An arginine on a loop marks one edge of this site, beside a helical face of small and greasy side chains bordered by charged ones. The target is a tetratricopeptide repeat protein from an unclassified Mesorhizobium, possibly a single domain of it, and its partner is an 86-residue minibinder.

Target sequence: MAAAEKIYREILDVEPGRFDVRYLLGVICLQQHRYGDAERQVGQAIEINPNIAAAHYNRGLALMKLDRIKDALTSLDECIALEPGHSQALALRTEALKAIGRIPASVA

Starting binder: SVPNEGLSKPTRELNQEFKEARSAVEVVLASGKYHPKTILIFKRHLKNSRKRIKKRIEKGKDLEALFEVYEKTTDLIDELDEVLAN

Here is the predicted structure of the unmutated complex.
């Protein structure tokens, strides 16, 4: 376990409503490929502050990795609503649409 | 700073541990909002890390790097003590 993760978890026991620490914990989970944990932590961070586009993108990414494609689309659409030019979210949204058959697999 | 490439694995791990702890302290302090118990959590982790640095110094390897990270750890503990005093 990374030293920062242990510290962040202890801080959240004392200050559970901190967006910054909860979001960074979720990012650590993503980096470690722990996508269920990542989705839960980033989702809780969004509940604290829903206006951070990066959080919605990272939740969408975790959901894609969990094969929860429709939930990922909802999160990615929220990211794009906050930041219409978010290129990573637009690209990942296209990938999600191909995965559920809403657009042809041949679309670049 | 001493480059990590010439350092033993334990010394590199101690350097990385300090870097991660300092980054976490900076995130919390920059917010301007924190519970005093959060500062005490940081201090406990830093003091435990400093004890491990001291034990590595006693082995006589990587001394310049170990003295540097020991001093940086002490400085950060002192900064946190100032935060608690105010």
């Amino acid at each position: 376990m990374a030293a920062a993760e242990k510290i962040y978890r202890e801080i959240l026991d004392v200050e559970p409503g901190r967006f910054d620490v909860r979001y960074l914990l979720g990012v650590i989970c993503l980096q470690q490929h722990r996508y269920g944990d990542a989705e839960r932590q980033v989702g809780q961070a969004i509940e604290i502050n829903p206006n951070i586009a990066a959080a919605h993108y990272n939740r969408g990414l975790a959901l894609m990795k969990l094969d929860r494609i429709k939930d990922a689309l909802t999160s990615l659409d929220e990211c794009i609503a906050l930041e219409p030019g978010h290129s990573q979210a637009l690209a990942l949204r296209t990938e999600a649409l191909k995965a559920i058959g809403r657009i042809p697999a041949s679309v670049a | 700073s001493v480059p990590n490439e010439g350092l033993s694995k334990p010394t590199r791990e101690l350097n990385q541990e300090f870097k991660e702890a300092r980054s976490a302290v900076e995130v919390v302090l920059a917010s301007g909002k924190y519970h005093p118990k959060t500062i005490l959590i940081f201090k406990r982790h830093l003091k435990n890390s400093r004890k491990r640095i001291k034990k590595r110094i006693e082995k006589g390897k990587d001394l310049e790097a170990l003295f540097e990270v020991y001093e940086k750890t002490t400085d950060l503990i002192d900064e946190l003590d100032e935060v608690l005093a105010n």

Every structure and outcome here is a computed prediction, untested at the bench.

On the binder's first helix, Glu20 hydrogen-bonds to the backbone of target Ala3 and Ala4, while Val28 rests against that arginine, Arg18. The following loop meets target Val14, Glu15 and Arg18, and the second helix covers target Ile7, Glu10 and Ile11. All mutations are in the binder, and each design is built on and compared with the template, the best design so far.

The first design changes glutamate 20 to arginine, lysine 37 to glycine and histidine 45 to asparagine, and is predicted to weaken binding greatly. No reliable pose emerges. The old residues touched the target's Ala3, Ala4, Ile7, Glu10 and Val14, so the damage could lie in several places.

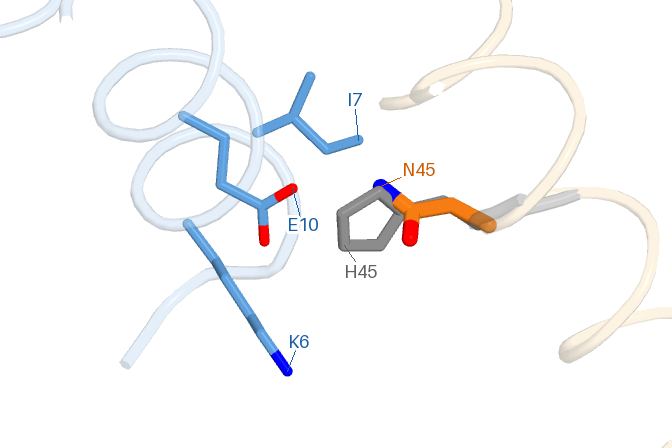
Histidine 45 to asparagine, overlaid on the template's pose near target Lys6, Ile7 and Glu10, with the old side chain gray, the new one orange and target residues blue. In every panel, a dashed line is a polar contact in that particular model; the text counts only contacts that most of the models share.

Changing glutamate 20 to serine, lysine 33 to arginine and arginine 44 to tyrosine is predicted to impair binding. The binder's placement is uncertain, but serine may be too short to reach the target backbone, and tyrosine cannot reproduce Arg44's salt bridge with target Glu10.

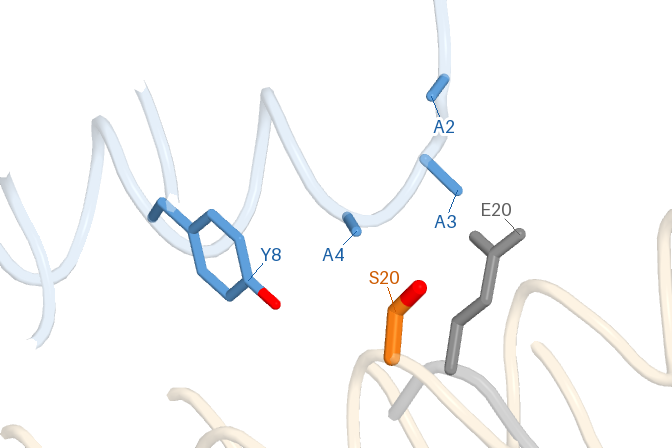
Glutamate 20 to serine, beside target Ala2, Ala3, Ala4 and Tyr8.

Next come valine 27 to tryptophan, serine 31 to tyrosine and threonine 38 to tyrosine, a set predicted to be strongly deleterious. The compact originals fitted against target Leu24, Arg18 and Glu15, among others. Large rings might crowd those spots, though there is no dependable structure to check.

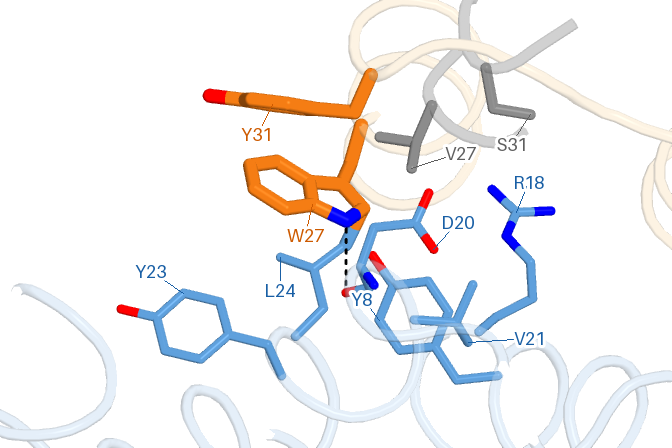
Valine 27 to tryptophan and serine 31 to tyrosine, near target Tyr8, Arg18, Asp20 and Leu24.

Valine 28 to alanine, tyrosine 34 to histidine and isoleucine 41 to leucine together are predicted to impair binding severely. The new contacts are unresolved. Tyr34 only grazed the target, so altered packing against target Arg18, Glu10 and Ile11 at the other positions seems the likelier cause.

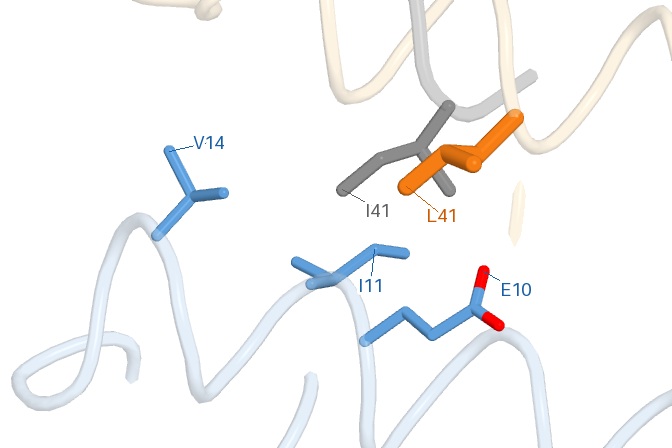
Isoleucine 41 to leucine, with target Glu10, Ile11 and Val14.

A design with serine 31 to proline, threonine 38 to serine and histidine 45 to phenylalanine is predicted to strengthen binding. Pro31 lies against target Arg18 where serine made a hydrogen bond. Ser38 keeps the bond to target Glu15 but leaves Ile11, which binder Val28 now touches. Phe45 gives up histidine's bond to target Glu10 and covers Ala3 and Ile7, and a backbone bond to target Arg18 passes from binder Lys33 to Val27. More nonpolar packing may explain the gain, and all three mutations enter the template.

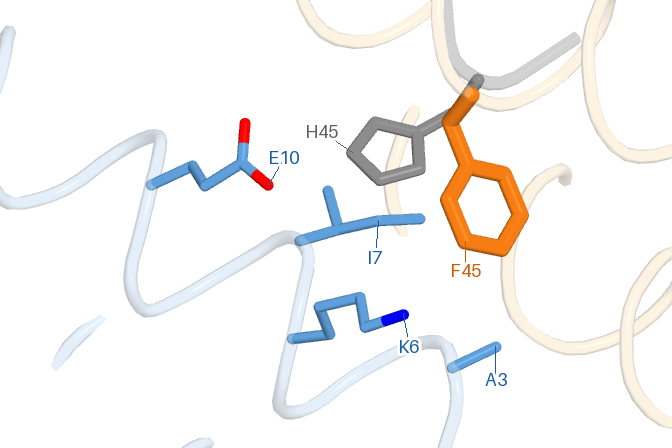
Histidine 45 to phenylalanine, among target Ala3, Lys6, Ile7 and Glu10.

On this template, serine 38 to alanine, isoleucine 41 to alanine and arginine 44 to histidine are predicted to weaken binding sharply. The complex cannot be modelled with confidence. Chemically, the mutations remove the hydroxyl that bonded target Glu15, shrink the cover over Ile11 and probably break the salt bridge to Glu10.

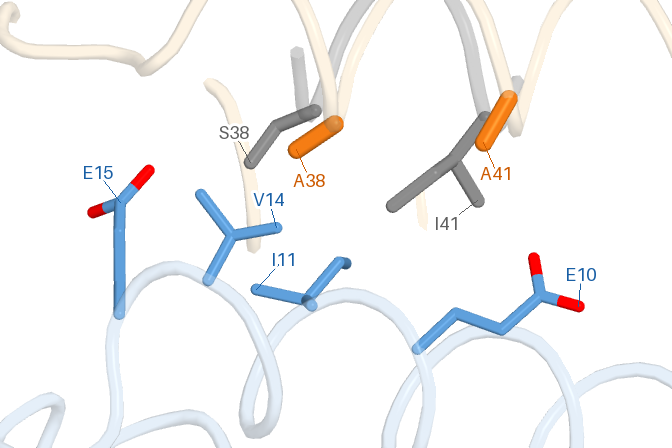
Serine 38 to alanine and isoleucine 41 to alanine, facing target Glu10, Ile11, Val14 and Glu15.

Phenylalanine 67 to glutamate, on its own, is predicted to be beneficial. This position on the third helix makes no lasting contact with the target before or after, so the interface does not explain the result. Glu67 is carried forward.

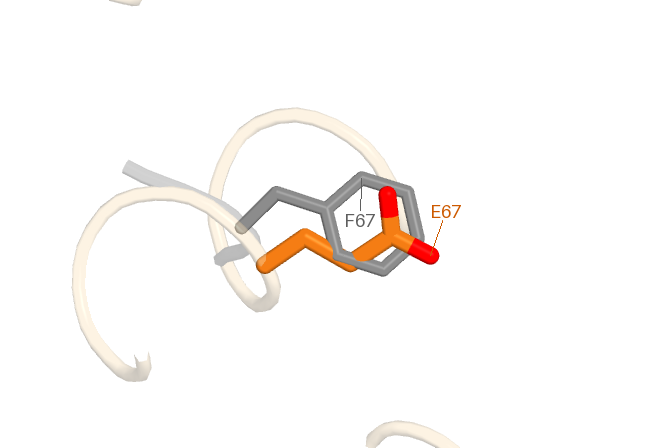
Phenylalanine 67 to glutamate, with no target residue near enough to draw.

Combining glutamate 20 to methionine, valine 28 to phenylalanine and serine 38 to valine is predicted to be highly deleterious. With no trustworthy pose, the reasons are inferred: the new side chains cannot hydrogen-bond to the target's backbone or Glu15, and phenylalanine may be too large beside target Ile11.

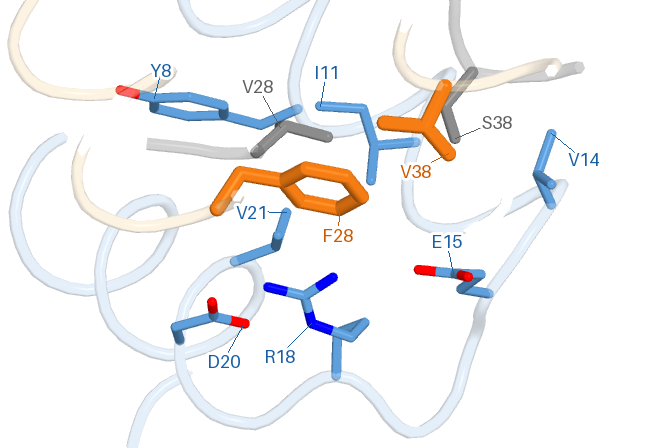
Valine 28 to phenylalanine and serine 38 to valine, near target Ile11, Glu15 and Arg18.

Alanine 21 to valine, histidine 35 to asparagine and serine 49 to leucine are predicted to improve binding. Val21 settles against target Ile7, which alanine hardly reached. Asn35 hydrogen-bonds to the backbone of target Val14 and, like histidine, touches Glu15, while position 49 has no stable contact either way. Binder Phe45 also trades target Ala3 for Lys6 and Glu10. Better cover of Ile7 is a plausible reason, though none of the mutations is isolated. All three join the template.

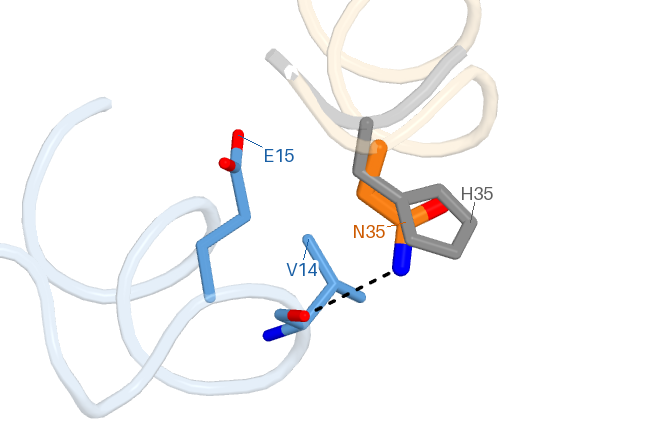
Histidine 35 to asparagine, beside target Val14 and Glu15.

With valine 28 to tryptophan, asparagine 35 to serine and arginine 44 to asparagine, binding is predicted to weaken greatly. No clear docking arrangement results. Tryptophan may overfill valine's place on target Ile11, and Asn44 has no charge to offer target Glu10.

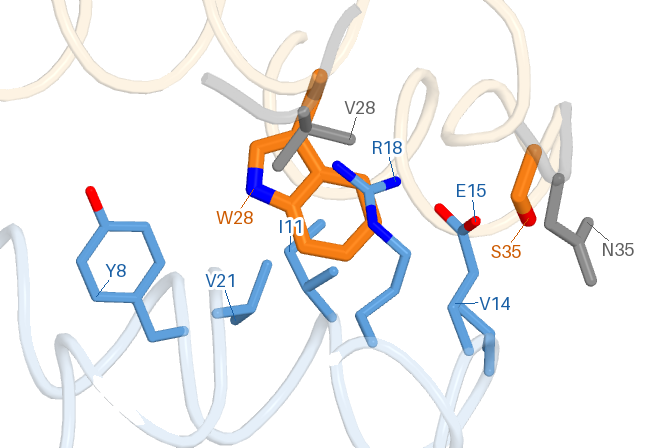
Valine 28 to tryptophan and asparagine 35 to serine, overlaid on the template's pose near target Ile11, Val14, Glu15 and Arg18.

The single mutation asparagine 35 to aspartate is predicted to be neutral. The bond to the backbone of target Val14 gives way to a backbone hydrogen bond with Glu15, and contact with Glu15 persists. That looks like an even exchange, and the template keeps Asn35.

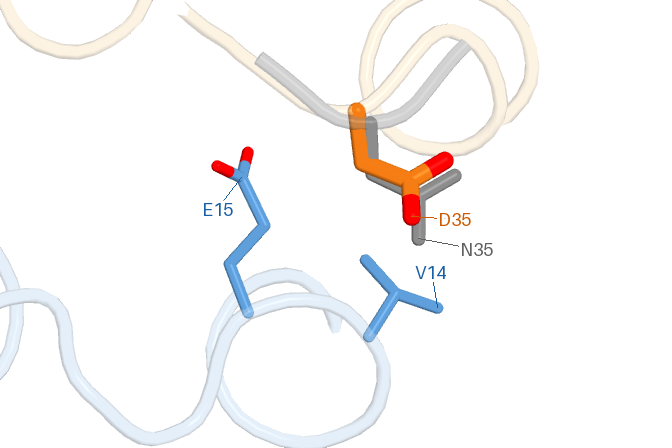
Asparagine 35 to aspartate, next to target Val14 and Glu15.

Valine 28 to isoleucine, asparagine 35 to lysine and phenylalanine 45 to methionine are predicted to impair binding heavily. Ile28 adds packing against target Arg18, and Lys35 adds contacts with target Val14 and Glu15. Met45 holds on to target Ile7 and Glu10 but loses Lys6. The flat ring may matter, and extra contacts elsewhere evidently need not make a better design.

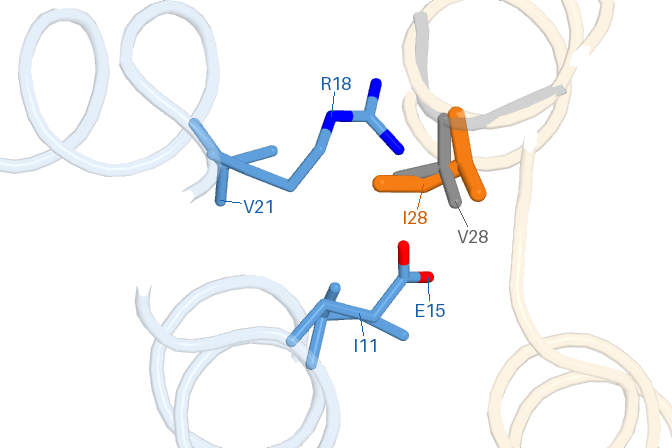
Valine 28 to isoleucine, among target Ile11, Glu15, Arg18 and Val21.

Valine 28 to isoleucine returns with glutamate 58 to aspartate and valine 69 to leucine, and the combination is predicted to be deleterious. Ile28 matches valine's contacts with target Ile11 and Arg18, and the other positions sit off the interface. The contacts leave this loss unexplained.

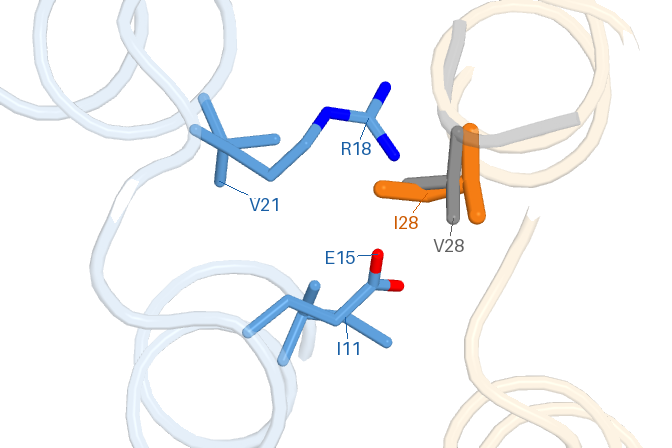
Valine 28 to isoleucine in this design, with target Ile11, Glu15, Arg18 and Val21.

Serine 38 to lysine alone is predicted to weaken binding drastically. A positive charge might seem a natural partner for target Glu15, yet the binder finds no convincing pose. Serine bonded that glutamate, as threonine did earlier, which suggests a tight space suited to a short hydroxyl side chain.

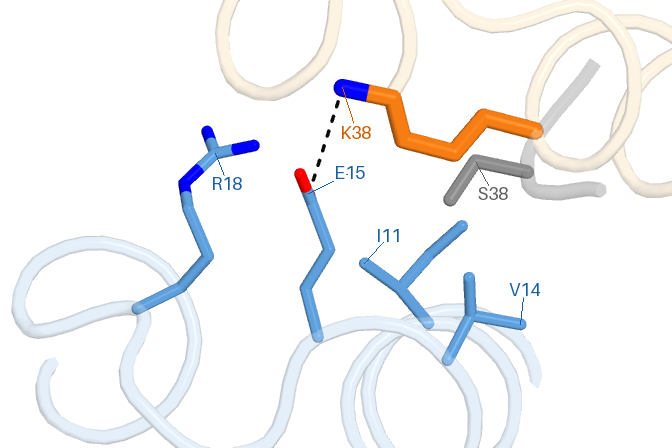
Serine 38 to lysine, near target Ile11, Val14, Glu15 and Arg18.

Phenylalanine 42 to leucine is predicted to strengthen binding. The ring lay against target Ile7 and Ile11, whereas leucine only brushes Ile7. Elsewhere, binder Val27 gains target Tyr8, Glu20 stops packing against target Ala3, and Asn35 loses its bond to target Val14. The smaller residue may let the helices seat differently, but the contacts give no clear answer. Leu42 goes into the template.

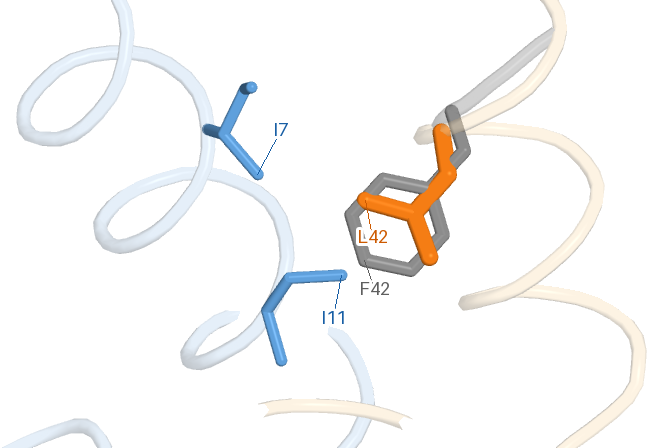
Phenylalanine 42 to leucine, opposite target Ile7 and Ile11.

Introducing serine 38 to histidine, leucine 42 to lysine and phenylalanine 45 to methionine is predicted to be strongly deleterious. The pose is too uncertain to read. Histidine may crowd target Glu15, lysine brings charge near the nonpolar Ile7, and methionine replaces the ring that covered it.

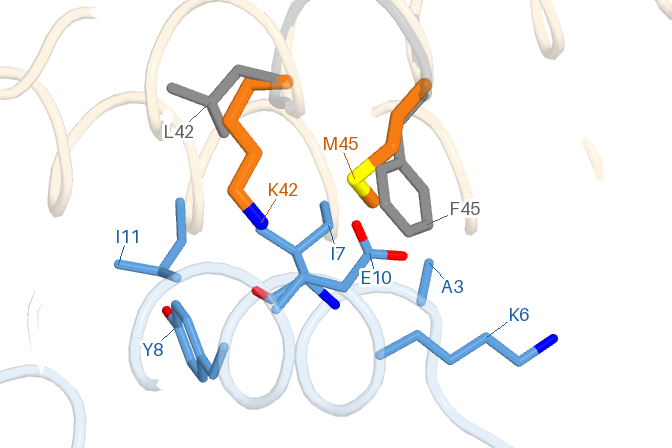
Phenylalanine 45 to methionine and leucine 42 to lysine, overlaid on the template's pose near target Lys6, Ile7, Glu10 and Ile11.

Isoleucine 41 to phenylalanine, arginine 44 to glycine and phenylalanine 45 to glutamate are predicted to impair binding severely. Phe41 reaches target Ile7 but abandons Ile11 and Val14, and Gly44 loses the salt bridge to target Glu10. Glu45 forms a new one with target Lys6, apparently too little to repay these losses and the missing ring.

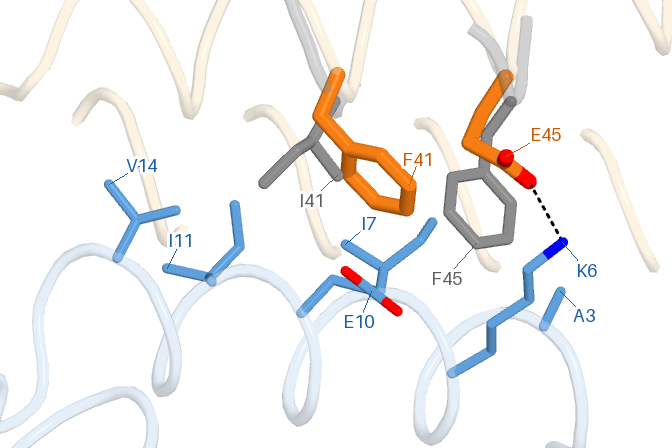
Isoleucine 41 to phenylalanine and phenylalanine 45 to glutamate, with target Lys6, Ile7, Glu10, Ile11 and Val14.

The best design overall carries Val21, Pro31, Asn35, Ser38, Leu42, Phe45, Leu49 and Glu67. It has a confidently modelled interface and is predicted to bind far better than the starting binder.

Final binder: SVPNEGLSKPTRELNQEFKEVRSAVEVVLAPGKYNPKSILILKRFLKNLRKRIKKRIEKGKDLEALEEVYEKTTDLIDELDEVLAN

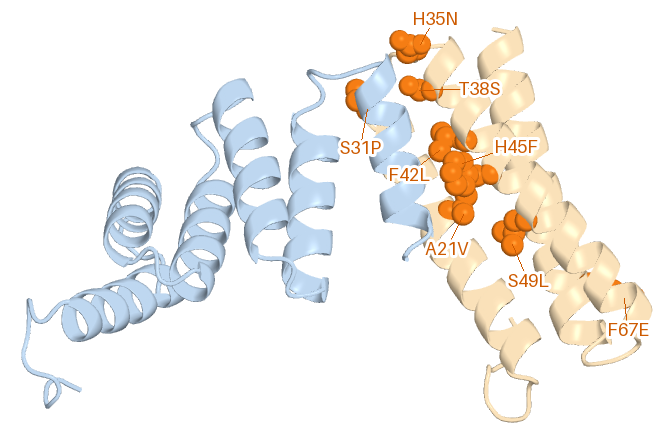
The final complex, with the target pale blue, the binder pale orange and side chains that differ from the start as orange spheres.

The predictions favor a binder that covers the target's nonpolar strip of Ile7, Tyr8, Ile11 and Val14 with modest aliphatic side chains, here Val21, Ala24, Val27, Val28 and Ile41, plus a ring at position 45. At position 42 they prefer leucine to phenylalanine. Target Arg18 is met by binder Pro31 and by backbone hydrogen bonds involving Val27 and Val28.

Around that strip, the favored designs keep their polar anchors: Glu20 for the backbone of target Ala3 and Ala4, a small hydroxyl at position 38 for target Glu15, and Arg44 for target Glu10. Position 35 accepts asparagine or aspartate. The clearest thing to avoid is lysine at position 38. On the less direct evidence of combined mutations, the predictions also disfavor large rings at positions 27 and 28, replacing Ile41 or Phe45, and stripping away the polar anchors.